The target is a GntR-family transcriptional regulator from Haliscomenobacter, possibly a single domain of it. Its binding site spans helices, strands and loops, mixing greasy side chains with charged and polar ones. The binder is a nanobody with three binding loops, CDR1 to CDR3, and both chains are numbered sequentially.

Target sequence: MNWNDHKAIYLQIVDRIIDEVLMEQVKAGDRALSVRELAAQVQVNPNTVVRSYGLLEREGILYNQRGLGFYIAENALEKARSLKRKTFIEETLPEVFKTMNLLQISLQDLHSFHLQFQNINS

Starting nanobody: QVQLQESGGGLVQPGGSLTLSCAASGYTYYLDIMGWFRQAPGKENEGVAAIGIFNGRTTYADSVKGRFTISRDNAKDTVYLRMNSLKPEDTAIYYCASKRRTILSGKATDYWGQGTQVTVSS

The two are predicted to dock like this:
């Protein structure tokens, strides 16, 4: 995995798992890898994964089934979407708008860029 | 969710050179590996070259070692295959392929381009 030096590793694992849920690469009721399995796959200390899974459980994206491990929660997609949407609107967009003002990029310009992005990425 | 677009194919004389490009578009975050496969008429699909998106580690088929070079431009989500000293047996449809690994499940999804024809003839 390509880690960002400016963000805690356990939060980067959380971000990726939220993205995987949003991309529907996993579905409600699916079994998640164990803490040890995920830690081995992404080459981190298992305690880092424990922190990540704890946060995801608190946010309603994973749940622990005693004796069986972690699973994707019933409303994981809804929860992931709500959390990611909140972060995007409250943190990401303000930085984008600041940069647009600095570079004199209008909303009309942004609309054009978005259409180009959709044509390339759809 | 990921589309791969090849370009750069064509007709070339033995001993000549071509460079293939593969641009990834869509949700390209967390792509793990990108590479090239080829299929000559009447033959099975053959791996040609691959590059790890994270570590830049490259692998090559024995038949192309020393003649082909794979490289990447992560800013453009693009990989290149520079093919030198081309031989008639390199004639094939060249397919770009990529893999995204889902860390929560450990499963991988493969993506394929439509292919580009390379013809090496005297």
């Amino acid at each position: 995995m390509n880690w960002n030096d400016h963000k805690a590793i356990y939060l980067q694992i959380v971000d990726r798992i939220i993205d995987e849920v949003l991309m529907e690469q996993v579905k409600a009721g699916d079994r998640a890898l164990s803490v040890r399995e995920l830690a081995a796959q992404v080459q981190v200390n298992p305690n880092t994964v424990v922190r990540s899974y704890g946060l995801l459980e608190r946010e309603g994206i994973l749940y622990n089934q005693r004796g069986l491990g972690f699973y994707i929660a019933e409303n994981a997609l809804e929860k992931a979407r709500s959390l990611k949407r909140k972060t995007f609107i409250e943190e990401t967009l303000p930085e984008v708008f600041k940069t647009m003002n600095l570079l004199q990029i209008s909303l009309q310009d942004l609309h054009s860029f978005h259409l180009q992005f959709q044509n390339i990425n759809s | 969710q990921v589309q791969l677009q090849e370009s750069g194919g064509g007709l070339v004389q033995p001993g000549g050179s071509l460079t293939l490009s593969c641009a990834a578009s869509g949700y390209t975050y967390y792509l793990d590996i990108m590479g090239w496969f080829r299929q000559a008429p009447g033959k099975e699909n053959e791996g040609v070259a691959a590059i790890g998106i994270f570590n830049g580690r490259t692998t090559y088929a024995d038949s192309v070692k020393g003649r082909f070079t794979i490289s990447r431009d992560n800013a453009k989500d693009t990989v290149y295959l520079r093919m030198n000293s081309l031989k008639p047996e390199d004639t094939a449809i060249y397919y770009c392929a990529s893999k995204r690994r889902t860390i929560l499940s450990g499963k991988a999804t493969d993506y394929w381009g439509q292919g580009t024809q390379v013809t090496v003839s005297s």

Every structure and outcome here is a computer prediction, not a laboratory measurement. Each step makes substitutions in the running best, initially the starting nanobody, and is compared with it.

Step 1. Does the variant with R100F and I103Y, both in CDR3, bind less well than the running best?

Result: Yes, less well, as predicted. The binder's Arg100 rests on target Met23, whereas Phe100 only grazes Arg16 and Gln25. Tyr103 keeps the packing of Ile103 against target Arg16, Ile17, Leu38 and Val42 and reaches Ile13, but its backbone hydrogen bond to Gln41 passes to binder Thr102, which loses target Gln25. The rings may displace the loop.

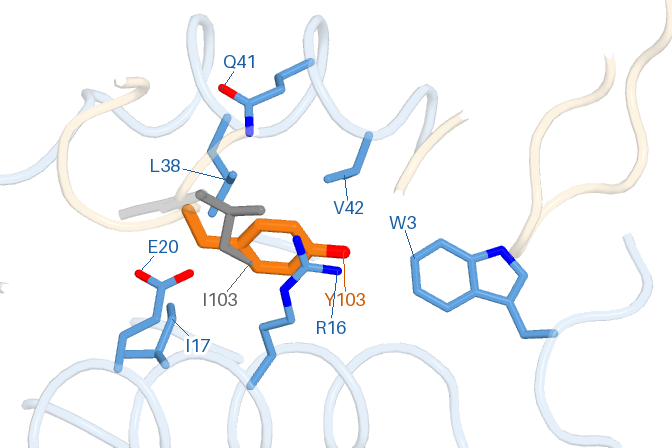
I103Y beside target Arg16, Ile17, Leu38 and Val42, with the old side chain gray, the new one orange and target residues blue. Here and below, any dashes link polar atoms that lie close in one sampled model; the text goes by what most predictions agree on, which may be fewer bonds.

Step 2. Is binding diminished by G26F in CDR1 with T102D and I103P in CDR3?

Result: Yes, predicted binding is greatly diminished, and no reliable pose emerges. The binder's Gly26 bonds through its backbone to target Asn121, Thr102 packs against Glu20, and the backbone of Ile103 bonds to Glu20 and Gln41. Aspartate may repel Glu20, and proline has no backbone NH to donate, though neither is tested alone.

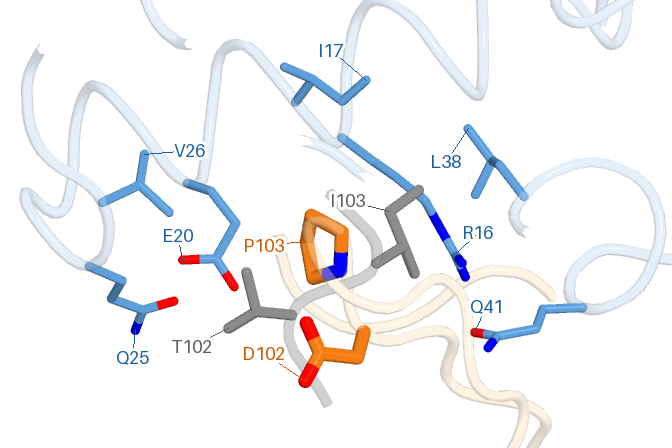
I103P and T102D near target Arg16, Glu20, Gln25 and Gln41.

Step 3. Is the variant with T102L and L104M a stronger binder?

Result: No, it is predicted to be weaker, and its placement is uncertain. Leucine lacks the hydroxyl with which binder Thr102 can bond to target Gln25. Binder Leu104 sits in a hydrophobic pocket of target Ile17, Val26, Ala32, Tyr53, Leu62 and Ile72, which the more flexible methionine may fill less snugly.

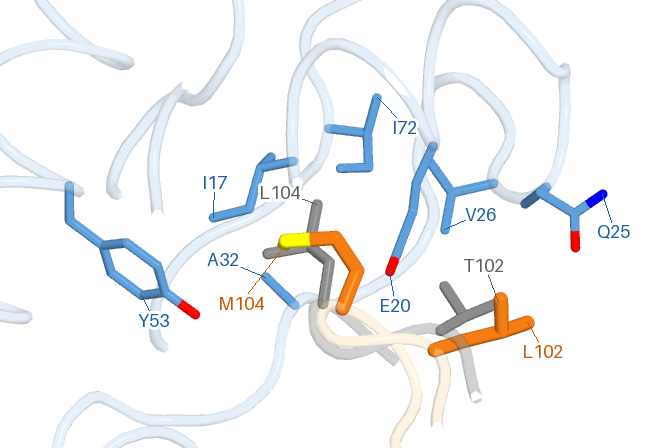
L104M and T102L with target Ile17, Gln25, Tyr53 and Ile72.

Step 4. Would G26D give a better binder?

Result: No, a worse one is expected. The backbone bond from binder Gly26 to target Asn121 gives way to an unsettled pose. Glycine allows backbone shapes that other residues resist, and CDR1 may need that freedom.

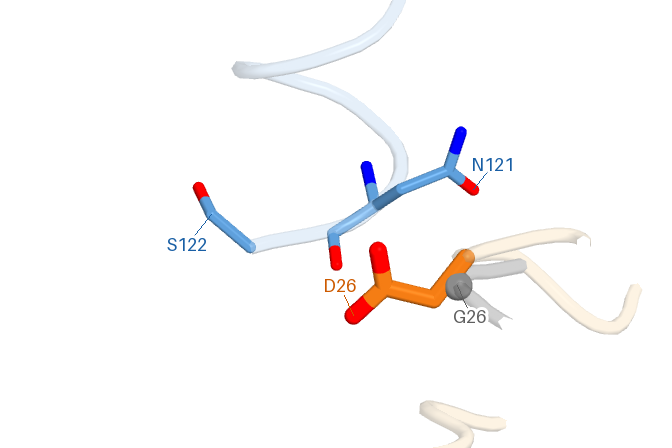
G26D, laid onto the earlier design's pose, near target Asn121 and Ser122.

Step 5. What do G26K, Y27T and R100H do to affinity?

Result: They reduce predicted affinity. Binder Lys26 and Thr27 make no lasting contact, so CDR1 gives up the bond to target Asn121 and the ring of Tyr27 against Met23. His100 also leaves Met23 and bonds to Gln25, while binder Thr102 loses its bond there. Uncovering the greasy Met23 is a plausible cost.

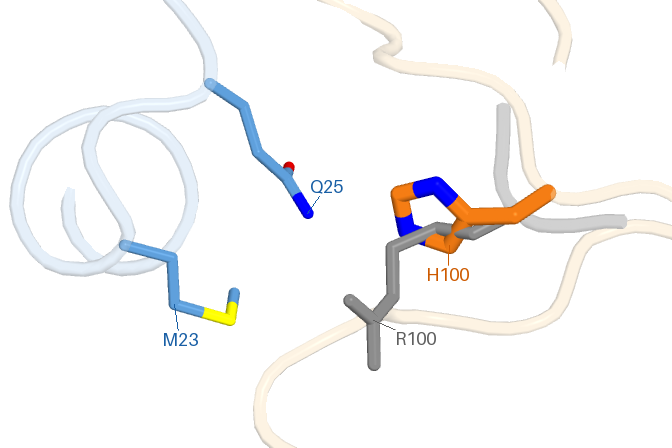
R100H beside target Met23 and Gln25.

Step 6. After R101Q and T102S in CDR3, does the binder attach better?

Result: Yes, it is predicted to attach better, and this becomes the running best. Binder Gln101 keeps the backbone bond to target Arg16 and the packing on Gln41 that Arg101 had. Ser102 trades the threonine's bond to Gln25 for one to Glu20, and adds a backbone bond to Gln41. Removing a positive charge near Arg16 may help, as may a smaller hydroxyl residue near Glu20, but their effects cannot be separated.

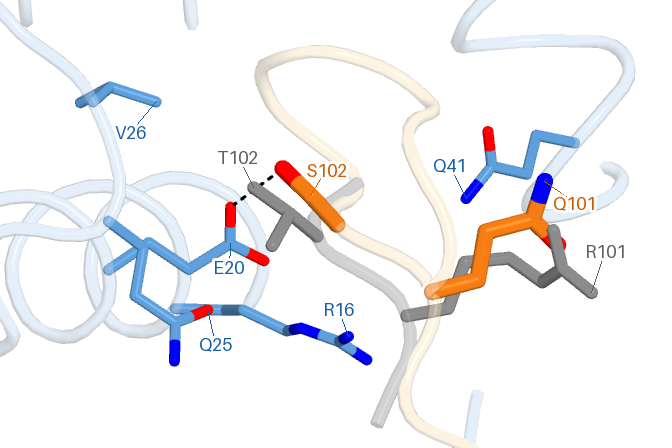
T102S and R101Q with target Arg16, Glu20, Gln25 and Gln41.

Step 7. Does the variant with Y30R in CDR1 and S105D in CDR3 bind less well?

Result: Yes, far less well in the prediction, with no dependable pose. Binder Tyr30 lies against target Arg16 and Asp19 and bonds to Asp19, so arginine would bring like charges together at Arg16. Binder Ser105 brushes target Val26 and Leu33, greasy neighbours that probably suit aspartate poorly.

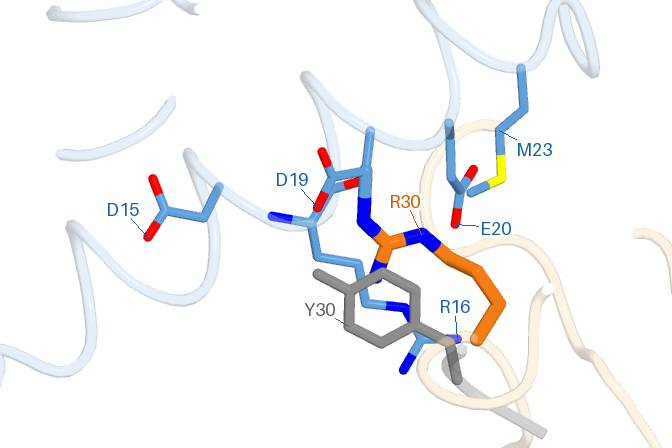
Y30R near target Arg16, Asp19 and Met23.

Step 8. Is binding diminished by R100M?

Result: No, predicted binding is about the same, and the running best stays. Binder Arg100 now only skims target Arg16, Met23 and Gln25. Met100 packs against Met23 and Gln25, and binder Tyr111 gains a bond to Gln25. The closer contact brings no clear benefit here.

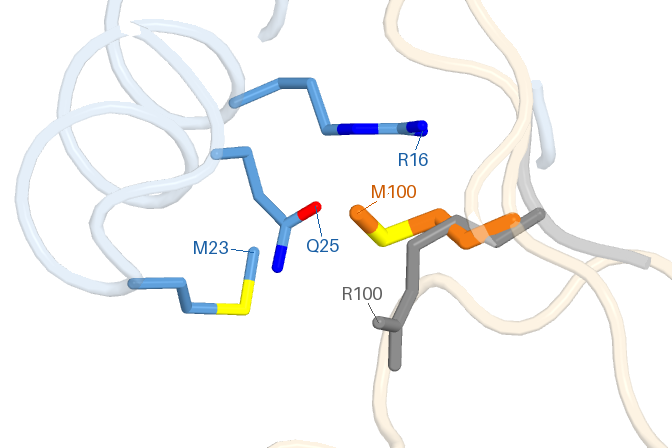
R100M with target Arg16, Met23 and Gln25.

Step 9. Is the variant with Y27R, S102R and S105A a stronger binder?

Result: No, it is predicted to be much weaker, and cannot be placed with confidence. The binder loses the Tyr27 ring that covers target Met23 and the Ser102 hydroxyl that bonds to Glu20, while Ala105 trims a residue that makes little contact. Arginine could pair with Glu20 in principle, but may be too long for position 102.

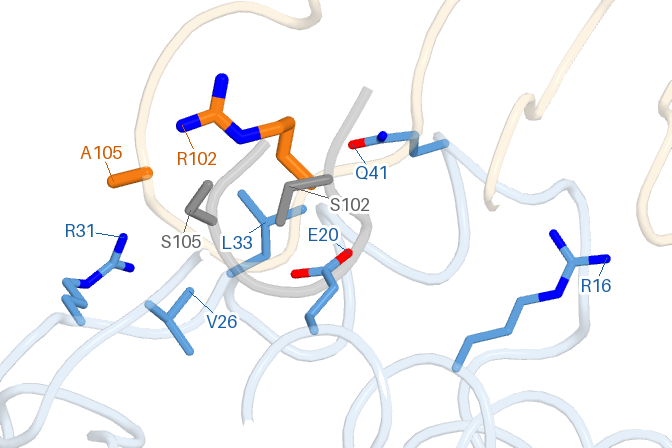
S102R and S105A near target Glu20, Val26, Leu33 and Gln41.

Step 10. Would Y30F, S102R and Y111L give a better binder?

Result: No, a far worse one is expected, with an unresolved pose. Binder Phe30 keeps the ring but lacks the hydroxyl suited to target Asp19, and Arg102 again replaces the serine at Glu20. Tyr111, in CDR3, has only a glancing contact with target Gln25 to lose. Arg102 recurs in two large declines, which suggests a problem without isolating it.

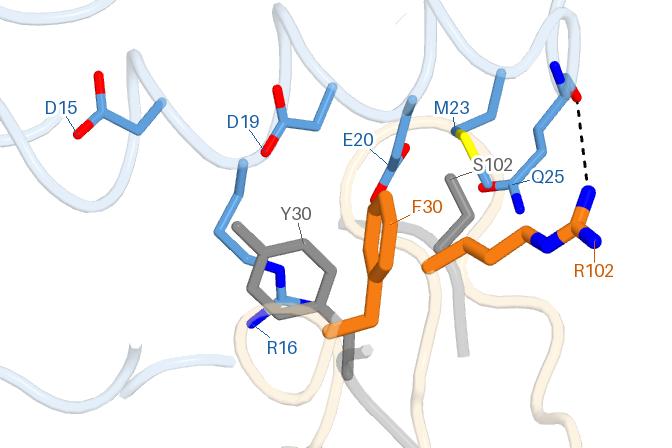
Y30F and S102R with target Arg16, Asp19 and Glu20.

Step 11. What does S105T do to affinity?

Result: It leaves predicted affinity about the same, and is not kept. With its extra methyl group, binder Thr105 packs against target Val26, which serine only brushed. Binder Leu104 gains target Tyr53 but leaves Val26, and Ile103 leaves Leu38, so gains and losses may cancel.

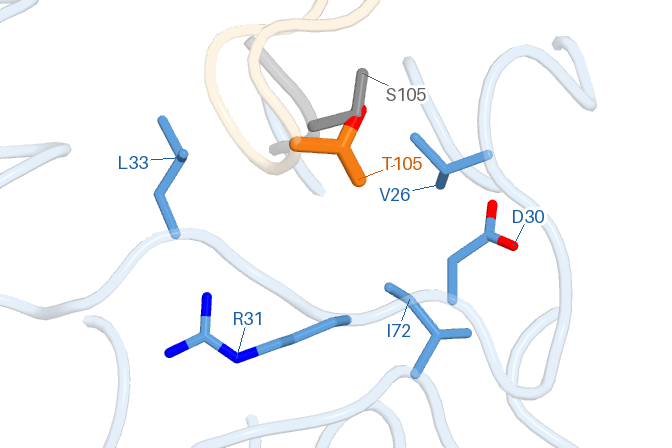
S105T beside target Val26, Leu33 and Ile72.

Step 12. After I103L, L104R and Y111H, does the binder attach better?

Result: No, it is predicted to attach far less well, and no convincing pose is found. Arginine at binder position 104 would push a charge among target Ile17, Ala32 and Ile72, the likeliest cause. Leu103 also changes the branching of a side chain fitted against Ile17 and Val42, while His111 alters a marginal contact with Gln25.

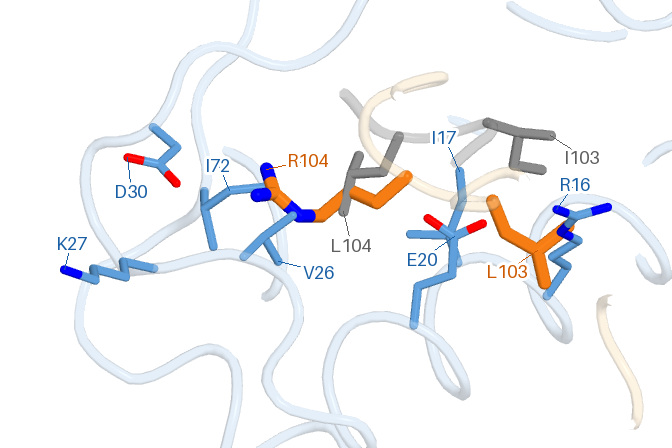
I103L and L104R, laid onto the earlier design's pose, near target Ile17, Glu20, Val26 and Ile72.

Step 13. Does the variant with Y30E, F54Y and S102Y bind less well?

Result: Yes, much less well by prediction, and its pose is in doubt. Binder Glu30 would put an acid beside target Asp19, where tyrosine made a hydrogen bond, and Tyr102 may crowd the serine's place at Glu20. Tyr54 adds a hydroxyl to the CDR2 ring that rests on target Asn2. Their separate effects are unknown.

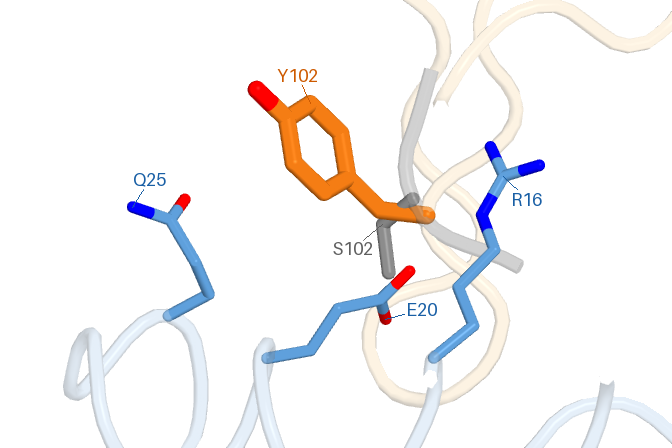
S102Y with target Arg16, Glu20 and Gln25.

Step 14. Is binding diminished by F54M, I103V and G106A?

Result: Yes, computed binding is greatly diminished, without a trustworthy pose. Binder Met54 removes the ring at target Asn2, and Val103 offers less surface than isoleucine to Ile17, Leu38 and Val42. Binder Gly106 only skirts target Leu33 and Gln41, but alanine might restrict the turn of CDR3.

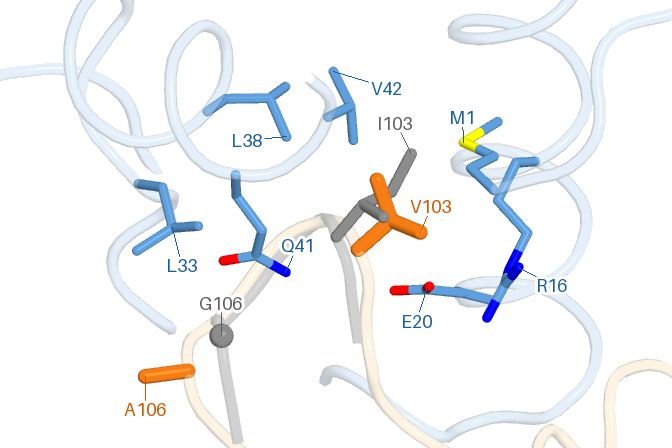
I103V and G106A near target Leu33, Leu38, Gln41 and Val42.

Step 15. Is the variant with R100M, S105T and D110I, all in CDR3, a stronger binder?

Result: Yes, it is predicted to be stronger, and becomes the running best. Binder Met100 packs against target Met23 and Gln25 and adds a backbone bond to Gln25. Thr105 meets target Val26, while binder Leu104 leaves Val26 and gains Tyr53 and Leu62. Position 110 has no stable target contact before or after. Since R100M and S105T are each neutral alone, the gain may come from their combination, an indirect effect of D110I, or both.

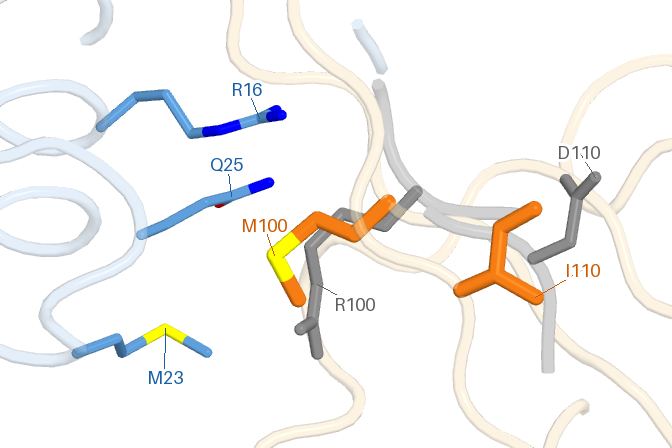
R100M and D110I, with target Arg16, Met23 and Gln25.

Step 16. Would I33A in CDR1 give a better binder?

Result: Yes, a better one is expected, and it becomes the running best. Neither Ile33 nor Ala33 of the binder holds a contact with the target, so contacts do not explain the gain. A smaller side chain might let the binder's loops settle differently.

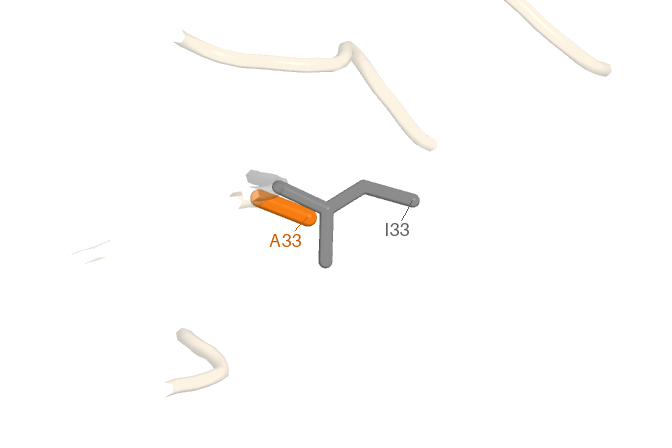
I33A, with no target residue close enough to be drawn.

Step 17. What does L104F do to affinity?

Result: It sharply reduces predicted affinity. Binder Phe104 keeps the leucine's pocket contacts and its backbone bond with target Leu33, even adding contact with Val26 and a backbone bond to Glu20. Contacts do not account for the drop; the rigid ring may strain the pocket.

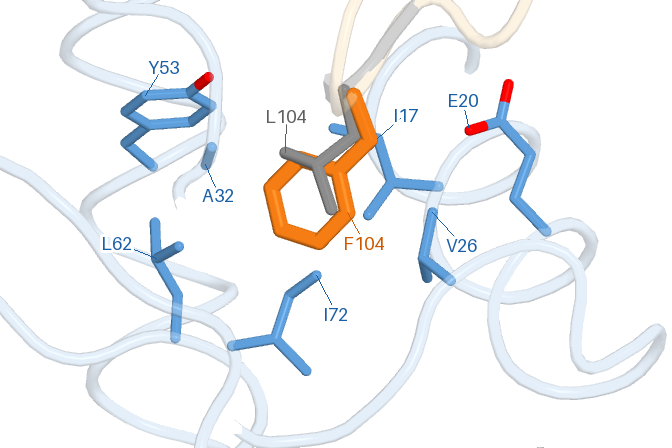
L104F among target Ile17, Ala32, Tyr53, Leu62 and Ile72.

Step 18. After Y30L, S102Q and L104W, does the binder attach better?

Result: No, it is predicted to attach far less well, with no settled pose. Binder Leu30 cannot replace the tyrosine's side-chain bond to target Asp19, and Gln102 lengthens the residue at Glu20. Trp104 is bulkier still than phenylalanine and may overfill the pocket.

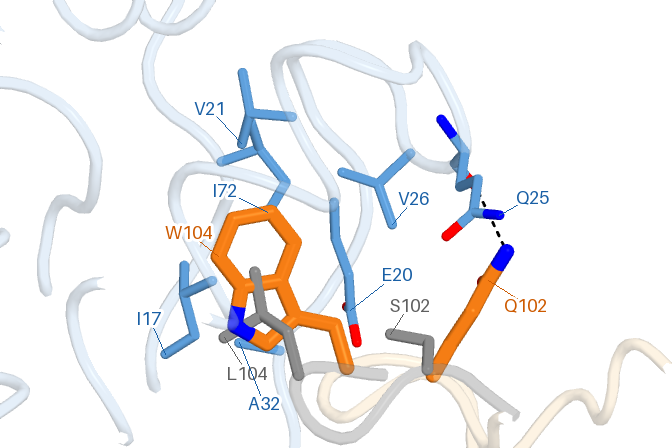
L104W and S102Q near target Ile17, Glu20, Gln25 and Ile72.

The best design overall comes from step 16 and carries I33A, R100M, R101Q, T102S, S105T and D110I. It is predicted to bind far better than the starting nanobody, with moderate confidence in the modelled interface.

Final nanobody: QVQLQESGGGLVQPGGSLTLSCAASGYTYYLDAMGWFRQAPGKENEGVAAIGIFNGRTTYADSVKGRFTISRDNAKDTVYLRMNSLKPEDTAIYYCASKMQSILTGKATIYWGQGTQVTVSS

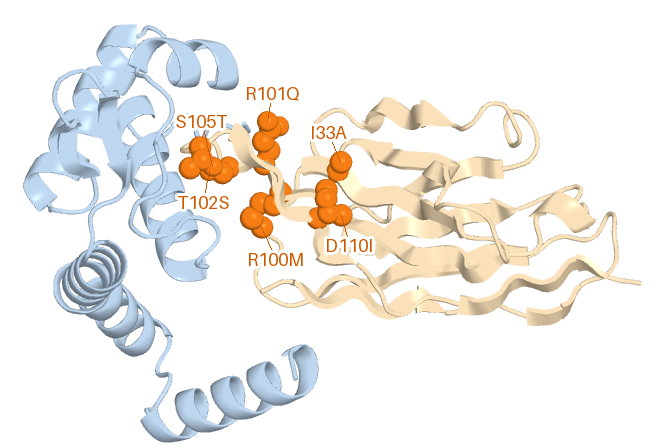
The final complex, with the target pale blue, the binder pale orange and side chains that differ from the start as orange spheres.

For this target, the predictions favor an interface carried by binder positions 100 to 105. At its centre are Leu104, in the pocket of target Ile17, Ala32, Tyr53, Leu62 and Ile72, and Ile103, against Arg16, Ile17 and Val42. Every variant replacing either branched hydrophobic residue fares worse, though only L104F is tested alone. Beside them, the predictions favor neutral Gln101 with small, hydroxyl-bearing Ser102 at target Glu20, and backbone groups free to bond with Arg16, Gln25, Leu33 and Gln41. Met100 against target Met23 and Thr105 against Val26 are favored as a set with Ile110, and Ala33 helps without touching the target.

Outside CDR3, the predictions favor keeping binder Gly26, the rings of Tyr27 at target Met23 and Phe54 at Asn2, and Tyr30 with its hydroxyl for Asp19. They disfavor an aromatic ring at 104 and aspartate at 26. On weaker evidence from combined substitutions, they also disfavor charge at 30 or 104, bulk or acid at 102, and proline at 103.